Q: An exposed phenylalanine sits on a helix of the target, ADP-ribosylation factor 1 from Hexamita inflata, near lysines and a run of glutamates. A helical minibinder of 64 residues is designed against it.

Target: MKSICQSCIKCTLRNIRVLMLGLDGAGKSSLVYQWKLQKYLNTIPRMGLTVETIHCPQSDIHIYDVSGKPKMRALWRYYAQDSDIMVFVIDSTQRDFKMIYQTKEELSNLMNYRGLANVPFLVLFSKSDLPNSMTDEEIEEEYGVTIGEQFIKAEYNHKIMVMKTTALTSNNQNEVLDWMQVASSEQI

Starting binder: HRAVRELMAEVRRYLARYPGNPDAEIFLRELAALYERYKDDPEKFARYGRRLFQRFKVYMERQQ

Backbone model:
Amino acid sequence: MKSICQSCIKCTLRNIRVLMLGLDGAGKSSLVYQWKLQKYLNTIPRMGLTVETIHCPQSDIHIYDVSGKPKMRALWRYYAQDSDIMVFVIDSTQRDFKMIYQTKEELSNLMNYRGLANVPFLVLFSKSDLPNSMTDEEIEEEYGVTIGEQFIKAEYNHKIMVMKTTALTSNNQNEVLDWMQVASSEQI
Amino acid sequence: HRAVRELMAEVRRYLARYPGNPDAEIFLRELAALYERYKDDPEKFARYGRRLFQRFKVYMERQQ
């Protein structure tokens, strides 16, 4: 195969814009760190926003990591424009009544935001390696979702995927990145 | 179902202490959502509802 074929592959390389949200402490930094360990990553630090680029064989994935602190949540809609994927990270060890409610409220607000219409959502339950993490049954009880399910939320045409993840295993992280690449290609 | 009736009686007695409380209103909305999800399985509703109620009570006590 000619070197021109290698160049043609690079010319078709997709740029996938991922908005990564979640309440503060949900484990976003650990997930990104694991992706950095497995992939070539460029970090572009900005005040109030970190953009991480993960170089995959068939795509560049640009992670827009926005603060989950209460005062910064107003910015989430501002960064939602032109997102290809929404990733919402939920701390599976969080059991406080109010924090769980706020997490569900923020996720619902994003799913009902018109500016994210047709954007696939990946809901990630983080910290699943910890002994106090929620079981699959507890997640169904608290959040009303089943781990591994994929469905369409009809109001704004969101393809939803629900996964557990941990910072400890590369296979789980590759599964997440692979889903992002497939789901983003189906938008068009 | 007996377990559901017992849960709701306990909830009613507890919430009488907090008329108009915004967190109590949140709890009631969450309990209602749980009921809708498990209305065909009252034993499961009662079990999950009681766990939700206990977490709510722990939260309320922490606010004191």

How are its variants judged?

A: All structures and outcomes are computed, with nothing measured in a lab. Each variant is compared with the parent sequence, the best design so far. Residues numbered up to 64 here are the binder's, and higher ones, such as that phenylalanine, F97, are the target's.

Q: On binder helix 2, E30 lies against Y101 and forms a salt bridge with K104. On helix 3, R47 grazes E137. What is predicted for target engagement with E30Y and R47Y?

A: Probably much weaker engagement, with no reliable pose. Both substitutions remove a charge that complements the target, and either could be responsible.

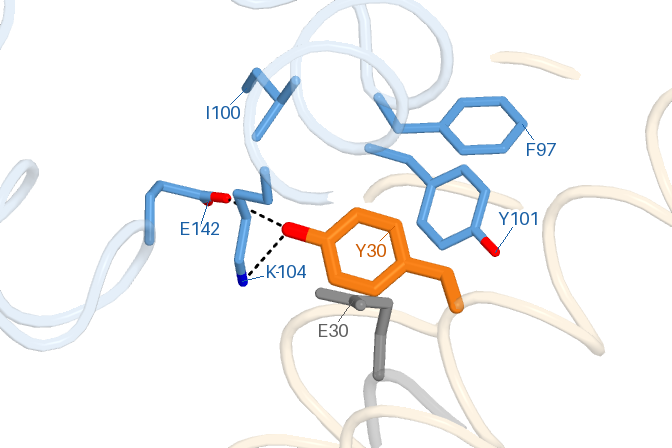
E30Y near F97, Y101 and K104, with the old side chain gray, the new one orange and target residues blue. Dashes in these pictures mark polar contacts in a single prediction; the description keeps to bonds found in a majority of the models.

Q: L28, on helix 2, makes no steady target contact. Is L28V deleterious to binding?

A: No, it is predicted to be about neutral. Valine also stays clear of the target, which may explain the tolerance. The parent sequence stays.

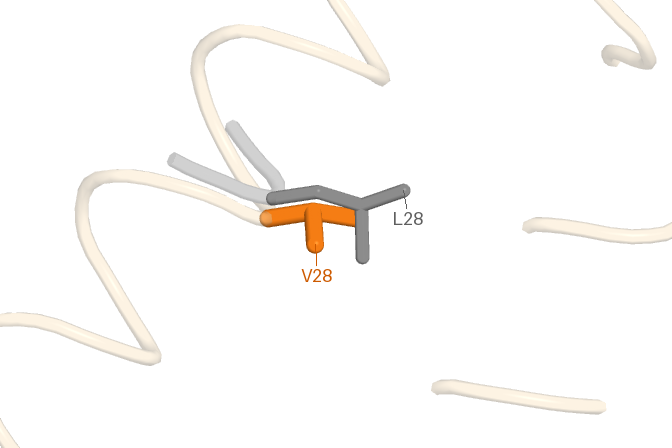
L28V, with no target residue close enough to draw.

Q: R37, on helix 2, hydrogen-bonds to the E140 backbone and touches G144 in a target loop. Does R37Y with R47I reduce affinity?

A: Yes, predicted affinity falls sharply, and no convincing complex forms. Losing two positive charges beside an acidic patch is a plausible cause.

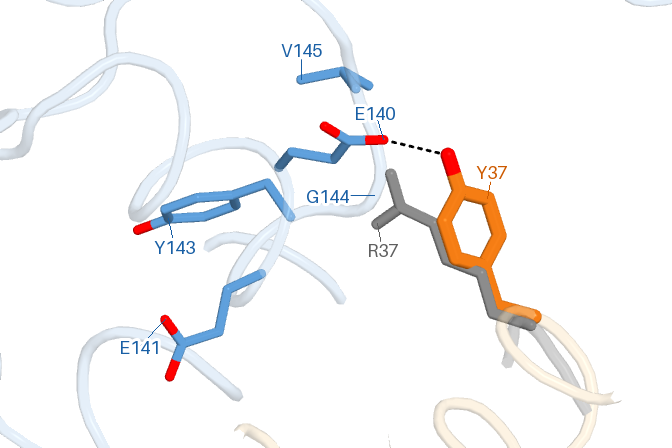
R37Y beside E140, G144 and V145.

Q: F27, on helix 2, rests on F97, and R51, on helix 3, pairs with E141. Are F27R and R51K together a gain for affinity?

A: Yes, predicted affinity improves, and this becomes the parent sequence. R27 keeps the F97 contact and adds a salt bridge to E142, while K51 pairs with both E137 and E141. Elsewhere, R37 reaches V145 and T146, while L52 leaves F97 and R62 loses its salt bridge to D96. Better charge pairing may explain the gain, though this variant cannot divide the credit.

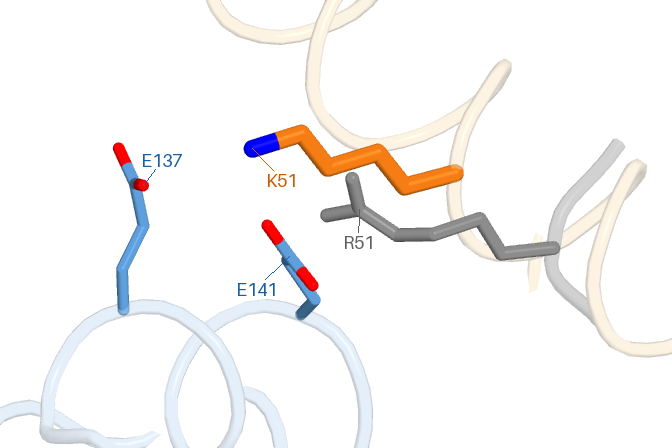
R51K beside E137 and E141.

Q: H1, at the binder's tip, has no steady target contact. Y48, on helix 3, hydrogen-bonds to E137 and E140 and lies against both and E141. What should H1F with Y48W do to engagement?

A: Probably weaken it greatly, as the model finds no dependable pose. Y48W is the likelier cause, being at the interface.

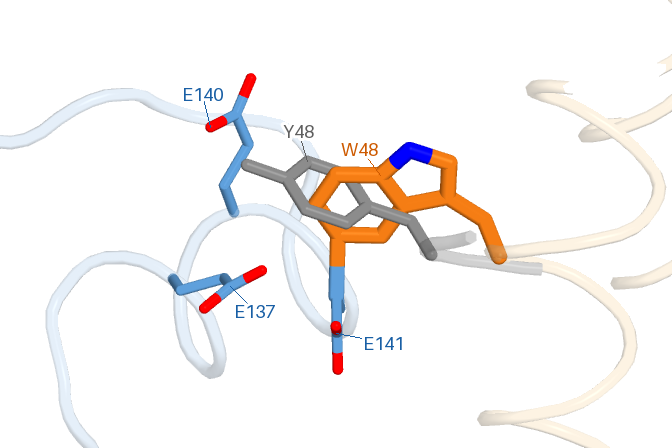
Y48W among E137, E140 and E141.

Q: R37 now contacts G144, V145 and T146 and pairs with E149. Its neighbor Y38 hydrogen-bonds to E140. Are R37L and Y38E deleterious?

A: Yes, the pair is predicted to be severely deleterious, leaving the docking uncertain. Leucine cannot make arginine's polar contacts, and a glutamate may repel E140.

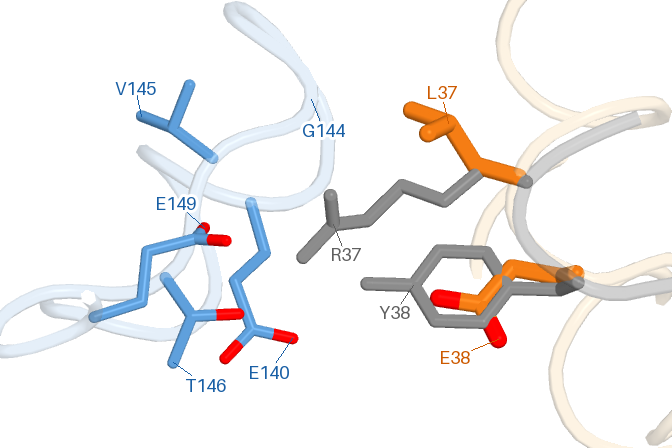
R37L and Y38E, laid onto the parent's pose, near E140, G144, T146 and E149.

Q: On helix 3, L52 sits against E141 and E142, and F56 against F97. Does L52Y with F56L reduce affinity?

A: Yes, modelled affinity drops steeply, with no trustworthy placement. Tyrosine may crowd the glutamates, or leucine may cover F97 less well than a ring does.

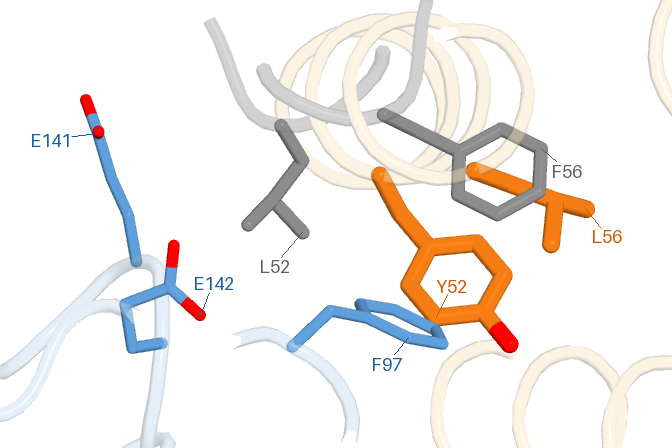
L52Y and F56L facing F97, E141 and E142.

Q: R27 touches F97 and pairs with E142, which L52 also contacts, along with E141. Do R27K and L52M gain affinity?

A: No, they reduce predicted affinity. K27 keeps F97 but loses the salt bridge, and M52 touches only E142. Lysine's shorter reach may matter, but methionine could share the blame.

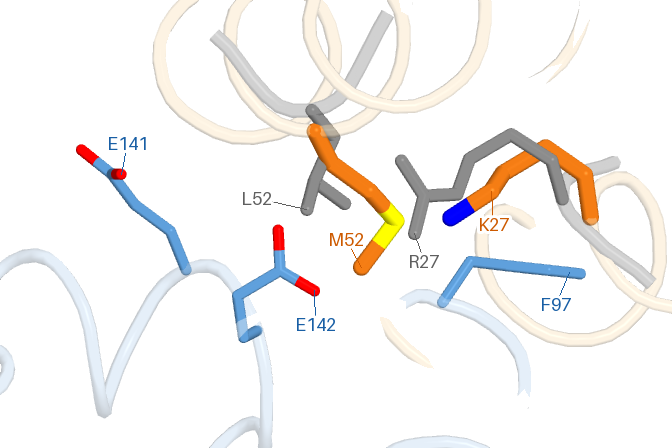
L52M and R27K near F97, E141 and E142.

Q: What is expected for engagement if R27F alone restores the original ring at this position between F97 and E142?

A: Probably weaker engagement. F27 still meets F97, and L52 regains it, but the E142 salt bridge goes, as do R37's contacts with V145 and T146. This isolates a benefit of arginine, likely from combining packing with charge.

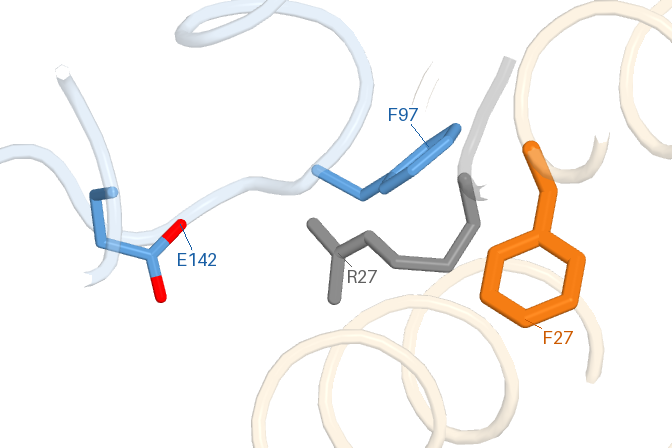
R27F beside F97 and E142.

Q: Is Y48W alone deleterious, replacing the tyrosine that hydrogen-bonds to E137 and E140?

A: Yes, strongly so in the prediction, which settles on no clear pose. It needs no help from H1F. Tryptophan lacks the hydroxyl and may be too bulky among these glutamates.

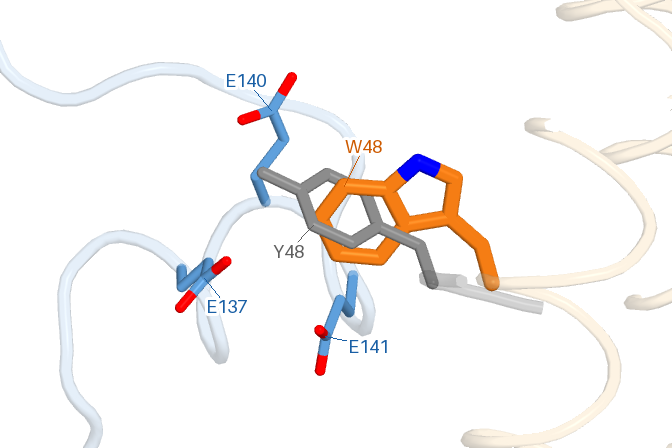
Y48W facing E137, E140 and E141.

Q: D23, on helix 2, touches F97 and forms a salt bridge with K98. F56 also contacts F97. Does D23Y with F56L reduce affinity?

A: Yes, computed affinity falls a long way, and the binder's position becomes unreliable. K98 loses its acidic partner, and F97 an aromatic one. Both variants carrying F56L fare badly, but neither isolates it.

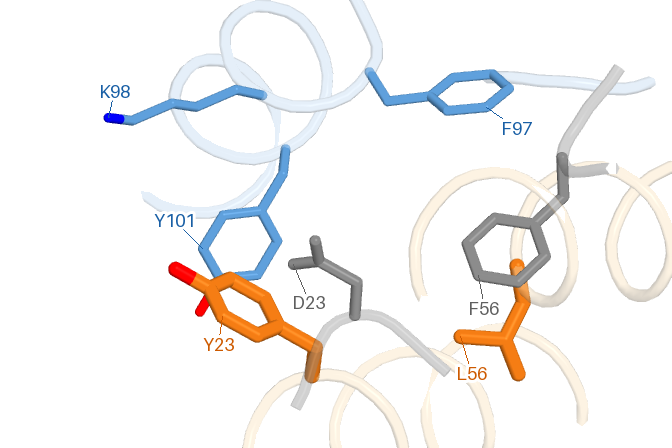
D23Y and F56L around F97, K98 and Y101.

Q: Is R27Y, replacing the arginine that contacts F97 and E142, a gain-of-affinity substitution?

A: No, predicted affinity declines. Y27 keeps the F97 contact, but its hydroxyl does not take over the link to E142. All three replacements for R27 lose that salt bridge, suggesting that it matters.

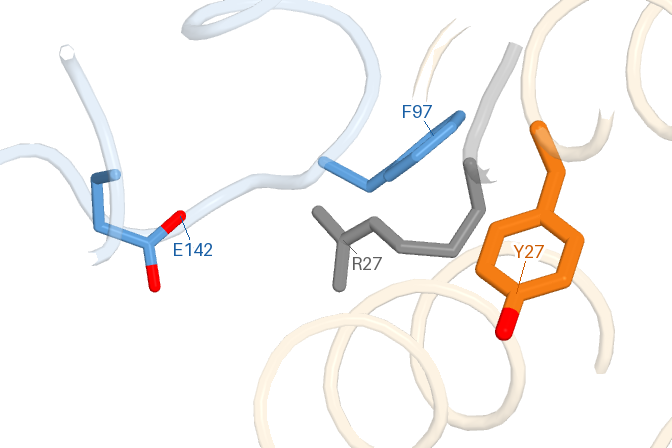
R27Y beside F97 and E142.

Q: E30 pairs with K104, while Y59, on helix 3, lies across F97 and K98. What do E30I and Y59K mean for predicted engagement?

A: Probably far weaker engagement, without a credible pose. Isoleucine cannot pair with K104, and lysine trades a ring for a positive charge near K98. Either may be costly.

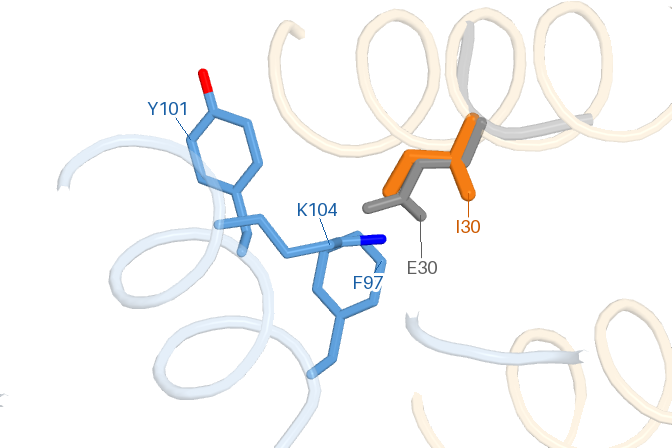
E30I, laid onto the parent's pose, near F97, Y101 and K104.

Q: R47 now forms a salt bridge with E137, beside Y48 and its bonds to E137 and E140. Is R47K with Y48W deleterious?

A: Yes, heavily so in the model, with no well-defined complex. Y48W does this alone, so little can be inferred about lysine at 47.

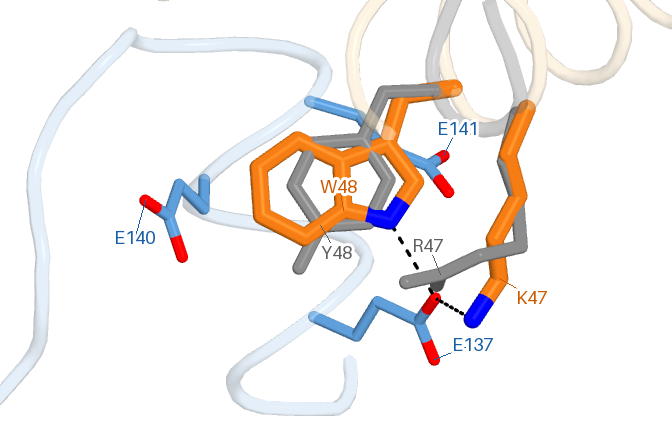
Y48W and R47K near E137, E140 and E141.

Q: R17, on helix 1, has no steady target contact. Does R17G reduce affinity?

A: No, predicted affinity rises, making this the parent sequence. G17 makes no steady contact either, and R37 loses its packing against V145, so the contacts do not explain the gain.

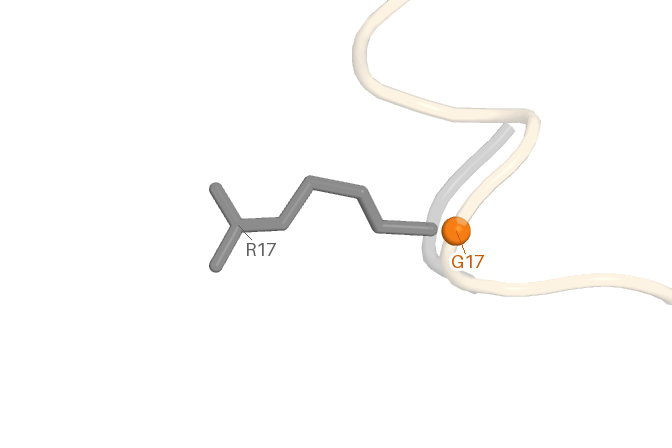
R17G, with no target residue near enough to draw.

Q: E30 touches and pairs with K104, and L34, also on helix 2, only brushes E140 and E141. Do E30D and L34A gain affinity?

A: Yes, predicted affinity improves, and both are kept. D30 holds the K104 salt bridge, despite lying near the like-charged E142, and A34 makes no steady contact. K44 gains a salt bridge to E140, R29 packs against Y101 and Y59 hydrogen-bonds to K98. Meanwhile, D23 loses its K98 salt bridge and R37 its hydrogen bonds to G144 and T146. Smaller side chains may let the helices settle differently, but neither substitution is isolated.

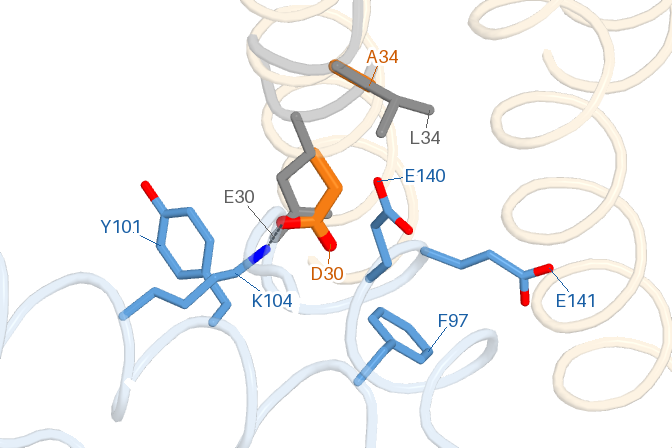
E30D and L34A near Y101, K104, E140 and E141.

Q: Which design is best overall?

A: The one carrying R17G, F27R, E30D, L34A and R51K, predicted to bind far better than the start, with a confidently modelled interface.

Final binder: HRAVRELMAEVRRYLAGYPGNPDAEIRLRDLAAAYERYKDDPEKFARYGRKLFQRFKVYMERQQ

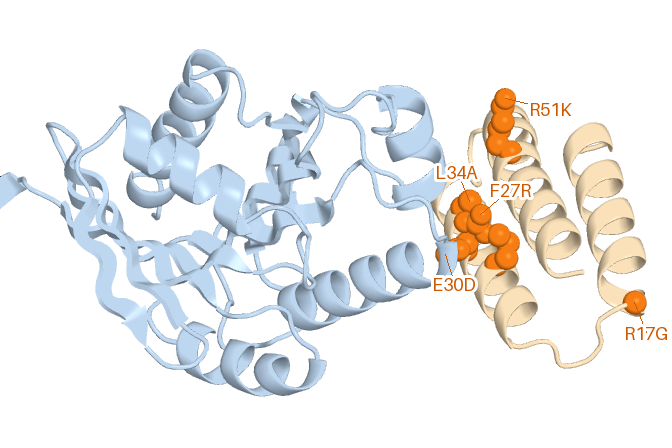
The final complex, with the target pale blue, the binder pale orange and side chains that differ from the start as orange spheres.

Q: What does this target want from a binder?

A: The predictions favor covering F97 with I26, F56 and Y59, with D23 beside F97 and K98. At 27 they favor arginine over either phenylalanine or tyrosine, probably because it both touches F97 and pairs with E142. Position 30 appears to need an acid for K104. Along the target's glutamates, the favored design places positive side chains at 44, 47, 51 and 55, leucine at 52 and tyrosine at 48, with R37 against the G144 loop.

The clearest thing to avoid is tryptophan at 48. Stripping charges from 23, 30, 37 or 47, or rings from 56 or 59, also looks unfavorable, though that evidence comes only from paired substitutions.